# Reading a minibinder's interface with a putative NTP pyrophosphohydrolase

We begin with a helical minibinder of 68 residues, which lays its first and third helices across the strands and neighboring loops of its target, a putative NTP pyrophosphohydrolase from Alphaproteobacteria.

Here is the target: MPPHKKHAGQRRTNKSMKQLQLSVTGKTKYDLRTQFSALPFRVVAGKLEILLITSRGTGRWIIPKGWPMADTTPSDAAATEAFEEAGVEGKIYKTCIGLYSYTKQMDDMPNLPCVAMVYPLKVKKILKDYPEVDQRKRKWFSQSKAAKKVDEPELRAIISSFDRSLLS

And here is the starting design: MTKEEFMEQFLAIVFKYFDLTPEMKKEFRKEVEEIAKKYPKELDEAATKQLLRDMISALKKFLKRNSQ

Predicted structure:
């Protein structure tokens, strides 16, 4: 699929020093990258539970996340990743409840700094068959256990402080 | 890369995805600039990670103070 950059003009030709717009282009392998993540949750017997999945490489417990998608809002992109990676659907909230950082390991390149924005997903449907079912495990945890399972400090804080009543 | 370059990349992401007023943008930039003073001009990988974590923490506090 050859990427033709003719349809939007050339981003490289926009040298007019619109600095607020230039800073997210990711021009080098060291540039900070953005992902969108879903925090899938449910209420069972009055208690919050959080769905975690395993990463494909290291098997670490994470929440679903993915890169920006064309013509898609950040929260909708997060919901799409939750379906593809965790097999869940429901109400995605447009409120970003926090950011967390991680470093993506790269072959033969410096590691890539990433920030992920987290959007809550109230799960209504849990599918048995979904795109990545054979690549990742998924499991429900209590809120406190979920916070202990993830590695990123900011994500631990996001999970432990999450309060669905603030979403109204 | 320099801390100023990295700081600007973070601010650009925040300003793109969070609906901040011009006054909020000015205030948050000042907070991030203050944080960056404690870092060397040229960032190695460890300093980059820690600076990013500090800026994320600052954003969390900033949004909390300015909610409603």

From the binder's first helix, Phe6, Phe10 and Ile13 gather around target Leu32, while Gln9 supplies hydrogen bonds. From its third helix, Leu52, Ile56 and Leu59 cover the target strand running from Leu99 to Ser101.

Every structure and binding effect here is computed, so take each as a plausible estimate rather than a measurement. Each candidate makes one replacement in the reference, our best binder so far, and only an improvement is carried forward.

## 1. p.Phe10Met

Let's start in the first helix, where Phe10 rests against target Leu32. With methionine, the candidate is predicted to bind far more weakly. Met10 still reaches that leucine, so the ring's shape and rigidity may matter more than simply touching.

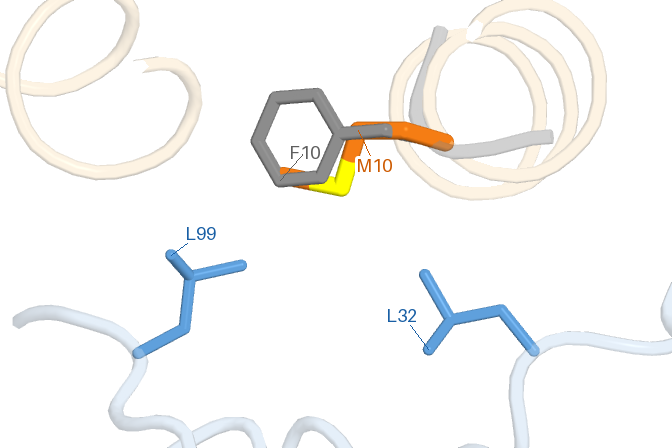
Here is p.Phe10Met, with the old side chain gray, the new one orange, and target Leu32 and Leu99 blue. These views use one predicted model apiece and draw its polar contacts as dashes; the text follows the consensus of the predictions, so the two can differ.

## 2. p.Phe18Glu

In the loop after that helix, Phe18 meets target Cys96, Leu99 and Met117. Glutamate comes out far behind in the prediction. The binder sits differently, with Glu18 just grazing target Gln21. A charge is probably unwelcome on the original hydrophobic patch.

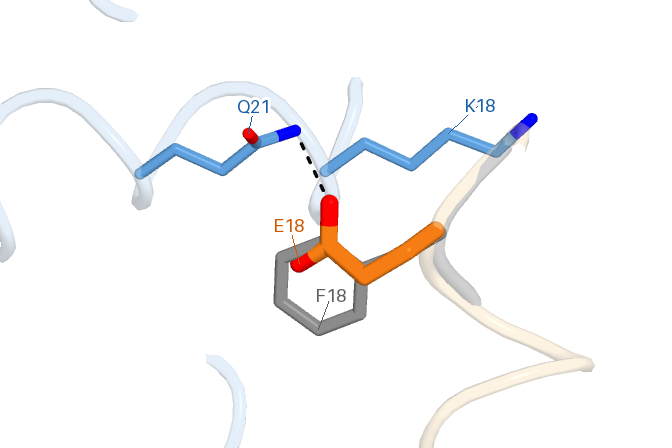
We see p.Phe18Glu near target Lys18 and Gln21, with the old binder laid onto the new pose.

## 3. p.Ile13Leu

Ile13, in the first helix, touches target Leu32 and Val115. Its isomer makes the candidate much less likely to bind, by the model. Leu13 keeps target Val115 but trades Leu32 for Thr34, and binder Arg53 loses its salt bridge to target Glu154. Leucine's branching may fit poorly here.

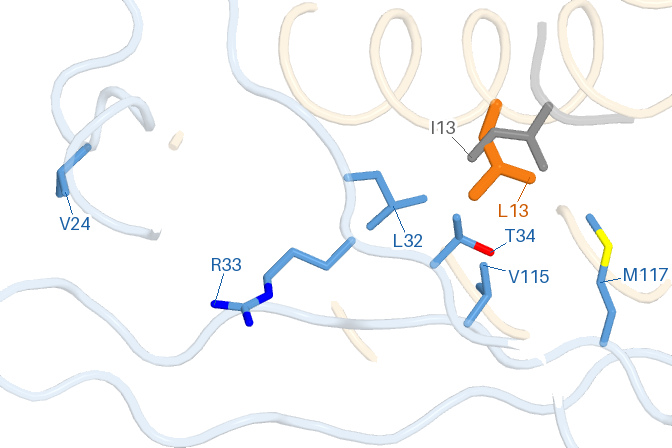
Target Leu32, Thr34 and Val115 are among the residues around p.Ile13Leu.

## 4. p.Asp19Glu

Now we lengthen a binder loop residue that has no steady target contact. The candidate is predicted to bind much more weakly. Glu19 finds no partner either, yet the binder shifts and its Met1 leaves target Tyr30. The local contacts don't explain so large an effect.

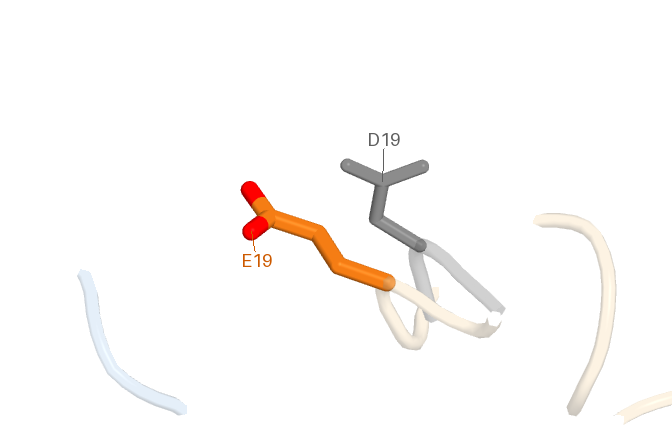
This is p.Asp19Glu, with no target residue close enough to draw.

## 5. p.Ile13Met

Back to Ile13 and its target neighbors, Leu32 and Val115. Methionine comes out about level in the prediction, so the reference keeps isoleucine. Met13 touches target Leu99 and Val115. Perhaps its flexible chain adapts where leucine cannot.

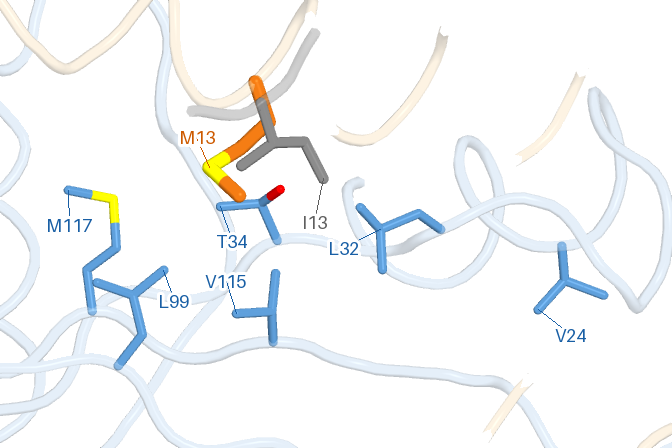
We see p.Ile13Met amid target residues including Leu32, Leu99 and Val115.

## 6. p.Ile56Tyr

In the third helix, Ile56 lies over target Leu99, Tyr100 and Ser101. By the model, this candidate is far less likely to bind. The binder adopts another pose, with Tyr56 against target Arg33, Leu112 and Val115 and hydrogen-bonded to the Pro113 backbone. The ring is probably too bulky for the original site.

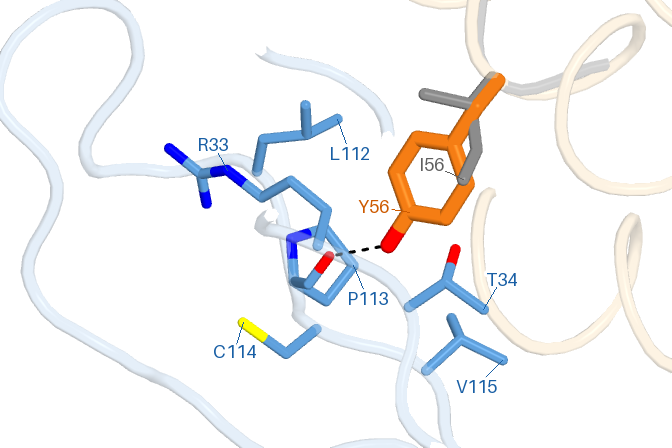
With the old binder laid onto the new pose, p.Ile56Tyr appears beside target Arg33, Leu112, Pro113 and Val115.

## 7. p.Ile56Leu

What about leucine over that same target stretch, Leu99 to Ser101? It comes out behind in the prediction. Leu56 keeps those neighbors and even adds target Val115, which suggests that the quality of the fit counts for more than extra reach.

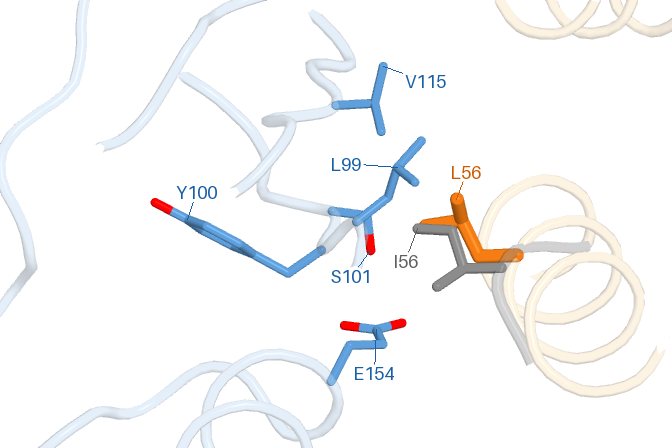
Here p.Ile56Leu faces target Leu99, Tyr100, Ser101 and Val115.

## 8. p.Gln9Leu

Gln9 leans from the first helix onto target Asp31, hydrogen-bonding to it and to the Leu32 backbone. With leucine, the design is predicted to bind far more weakly. The model cannot place this binder with confidence, so we have no new contacts to trust. Losing the side chain's hydrogen bonds is a likely cause.

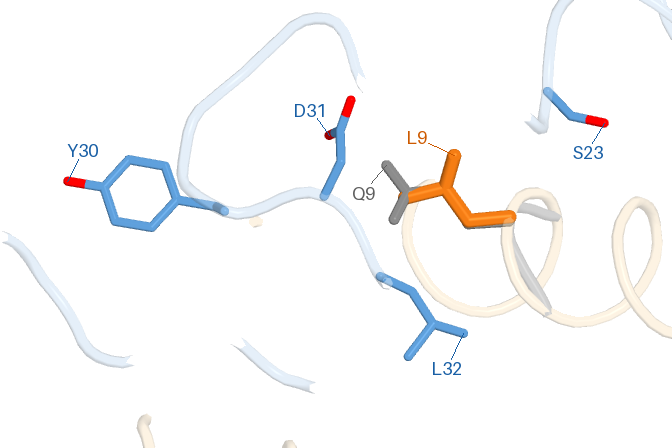
The p.Gln9Leu variant is laid onto the earlier pose, near target Tyr30, Asp31 and Leu32.

## 9. p.Lys16Met

Lys16, late in the first helix, has no regular partner on the target. Methionine leaves the candidate less likely to bind, by the model. Met16 reaches target Leu20, and binder Ile13 and Ile56 gain target Met117 and Glu154, respectively, while binder Lys49 loses target Thr103. These mixed changes offer no clear explanation.

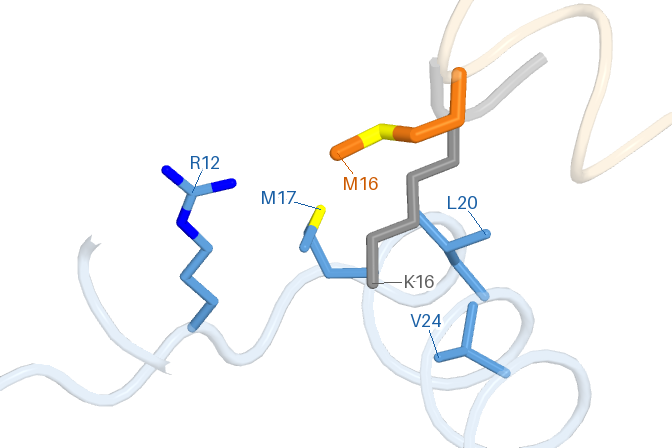
We see p.Lys16Met with target Met17, Leu20 and Val24.

## 10. p.Glu5Arg

Next we reverse a charge early in the first helix, where Glu5 makes no lasting target contact. Predicted binding is essentially unchanged, and the reference stands. Arg5 does form a salt bridge with target Asp31, but such a pair may earn little if water competes for both charges.

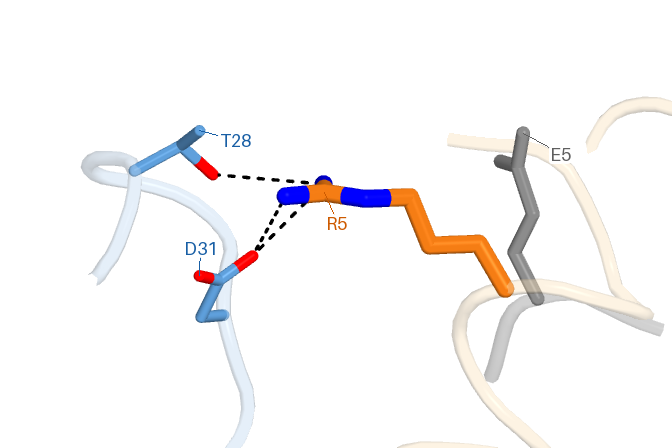
Target Thr28 and Asp31 are drawn beside p.Glu5Arg.

## 11. p.Lys16Arg

We return to Lys16, which lacks a steady target partner, and this time keep the charge. Arginine comes out behind in the prediction. It touches target Met17, while binder Gln9, Ile13 and Leu52 add contacts with target Leu32, Met117 and Val115, respectively. Again, the new contacts don't account for the result.

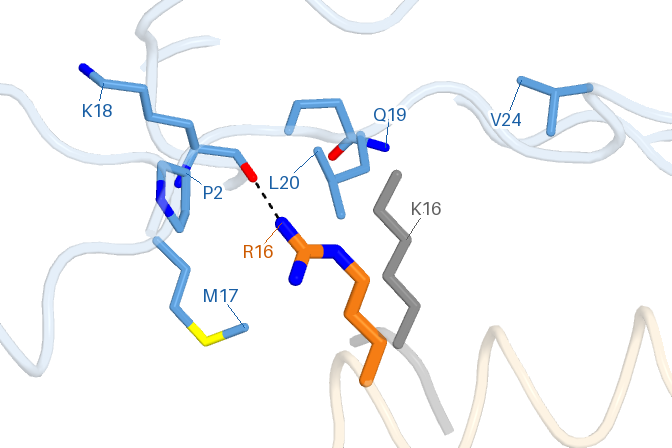
Here p.Lys16Arg is shown near target Met17, Lys18, Gln19 and Leu20.

## 12. p.Lys49Met

In the third helix, Lys49 rests on target Thr103. This candidate is predicted to bind more tightly and becomes the reference. Met49 settles against target Ser101, Tyr102 and Pro113, and binder Ile56 gains target Val115. An uncharged, flexible chain seems to suit this patch, enough to offset losing the salt bridge from binder Arg53 to target Glu154.

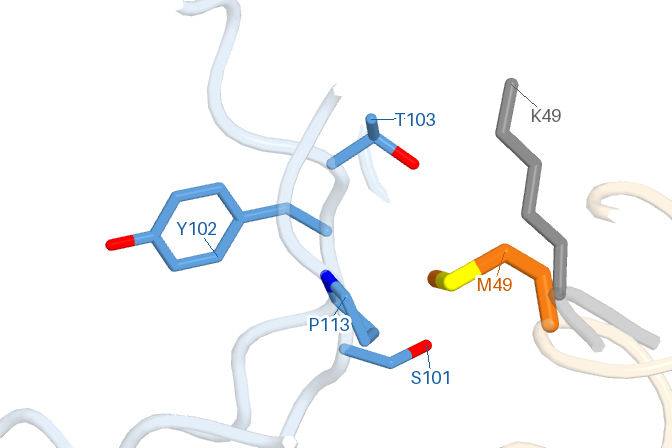
We see p.Lys49Met beside target Ser101, Tyr102, Thr103 and Pro113.

## 13. p.Leu52Ala

With Met49 in place, we move one helical turn to Leu52, which spans target Leu32 and Ser101. Alanine comes out far behind in the prediction. It only brushes target Ser101, and binder Ile56 loses target Val115. The shorter side chain probably leaves a gap in the interface.

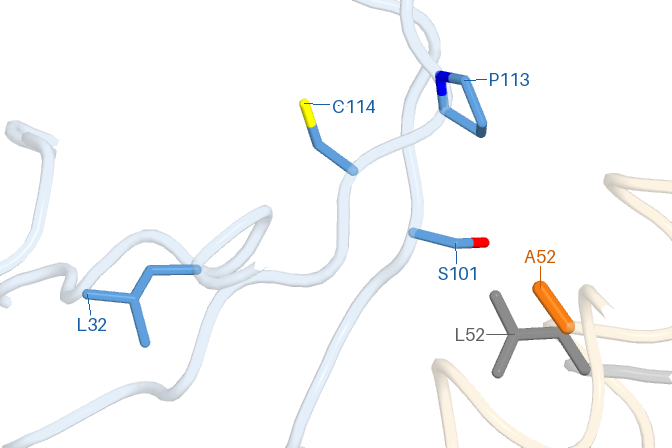
Target Leu32, Ser101 and Pro113 appear around p.Leu52Ala.

## 14. p.Ile56Phe

In the current reference, Ile56 touches target Leu99, Tyr100, Ser101 and Val115. By the model, phenylalanine makes the design much less likely to bind. The binder changes pose, and Phe56 retains only target Val115. Together with tyrosine, this points to ring bulk, rather than the hydroxyl, as the likely trouble.

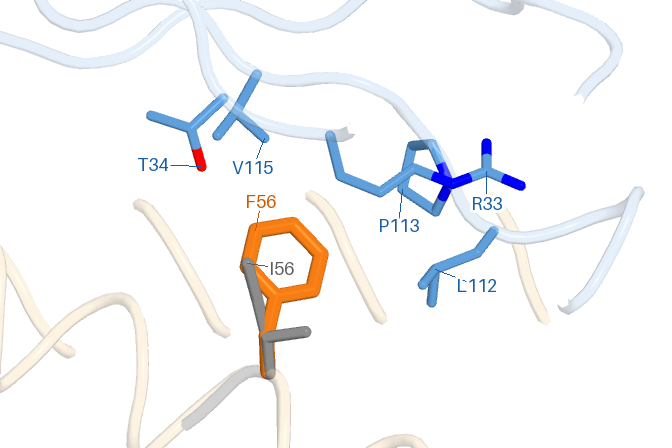
Here is p.Ile56Phe near target Arg33, Pro113 and Val115, with the old binder laid onto the new pose.

## 15. p.Gln9Met

Now a side chain of similar length replaces binder Gln9, the hydrogen-bond partner of target Asp31 and the Leu32 backbone. The candidate is predicted to bind far more weakly. In a different pose, Met9 meets target Gly98, Leu99 and Ile158. Both nonpolar replacements suggest that glutamine's amide helps position the binder.

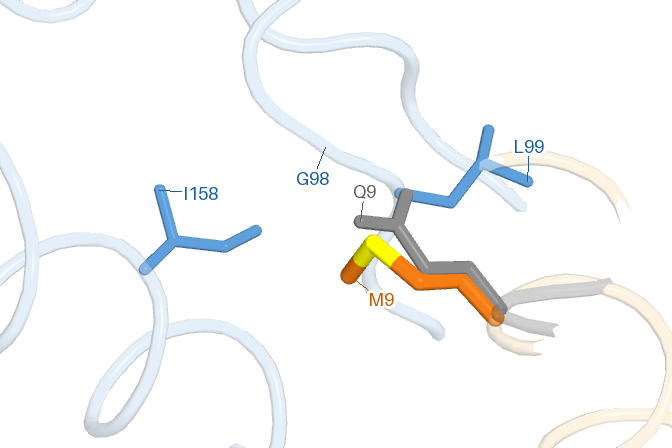
With the old binder laid onto the new pose, p.Gln9Met appears by target Gly98, Leu99 and Ile158.

## 16. p.Met49His

Binder Met49 lies against target Ser101, Tyr102 and Pro113. In the prediction, histidine falls far behind. His49 instead hydrogen-bonds to target Thr103. Binder Arg53 regains target Pro153 and the Glu154 salt bridge, while binder Phe18 loses target Met117. The polar gains apparently cannot replace the lost packing.

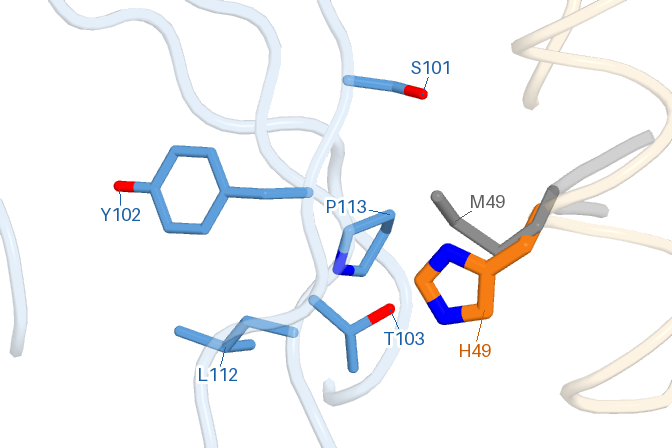
We see p.Met49His with target Ser101, Tyr102, Thr103 and Pro113.

## 17. p.Phe18Leu

Back in the binder's loop, Phe18 covers target Cys96, Leu99 and Met117. Leucine comes out ahead in the prediction and joins Met49 in the reference. Leu18 keeps target Cys96 and Met117 but gives up Leu99, while binder Met49 loses target Ser101 and binder Ile56 loses target Val115. Contacts alone don't explain the gain. Perhaps a smaller side chain sits more comfortably, provided it stays hydrophobic.

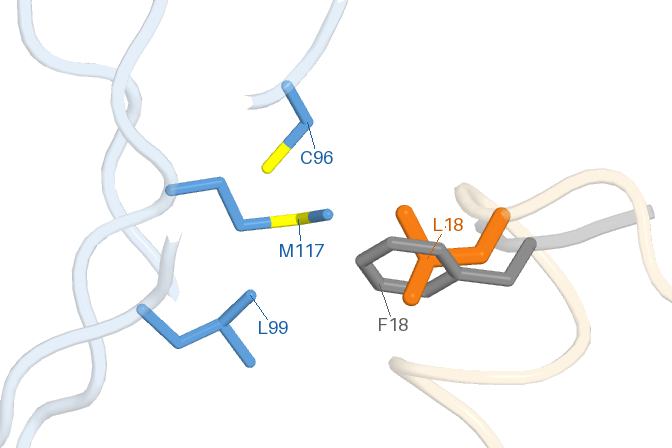
Target Cys96, Leu99 and Met117 are drawn around p.Phe18Leu.

## 18. p.Met49Ser

Binder Met49 now touches target Tyr102 and Pro113. With serine, the candidate is less likely to bind, by the model. Ser49 hydrogen-bonds to target Thr103, and binder Glu45 touches and hydrogen-bonds to target Asn111. As with histidine, polar contacts seem a poor exchange for methionine's packing.

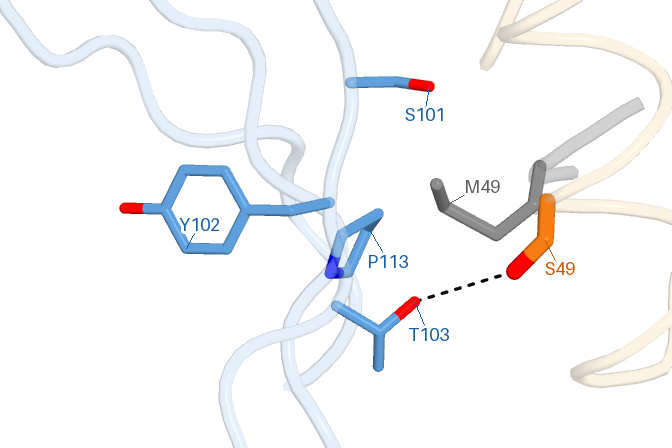
Here p.Met49Ser sits near target Ser101, Tyr102, Thr103 and Pro113.

## What this target wants

Our best design carries p.Phe18Leu + p.Lys49Met. It is predicted to bind far more tightly than the start, with a confidently modelled interface.

Here is its sequence: MTKEEFMEQFLAIVFKYLDLTPEMKKEFRKEVEEIAKKYPKELDEAATMQLLRDMISALKKFLKRNSQ

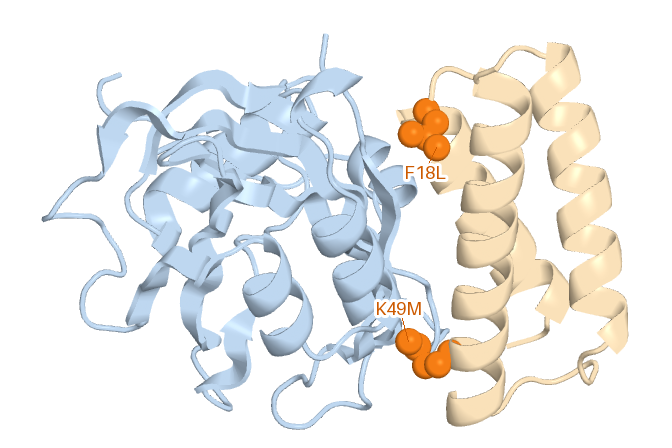
The whole final complex shows the target in pale blue, the binder in pale orange, and side chains that differ from the start as orange spheres.

So what do the predictions favor? On the binder's first helix, they favor Gln9 for hydrogen bonds to target Asp31 and the Leu32 backbone, the Phe10 ring against that leucine, and isoleucine or methionine at position 13. On its third helix, they favor the bulk of Leu52 and the particular shape of Ile56. Flexible, nonpolar methionine suits binder position 49, facing target Tyr102 and Pro113, and leucine suits position 18, facing target Cys96 and Met117. Binder Phe6, Tyr17 and Leu59 also line the interface, though no candidate tests them.

The predictions argue against nonpolar substitutes at binder position 9, leucine at 13, a negative charge at 18, polar residues at 49, a small side chain at 52 and aromatic rings at 56. They also favor keeping binder Lys16 and Asp19, although neither steadily touches the target. Overall, they favor well-fitted hydrophobic side chains and a glutamine anchor over simply adding contacts.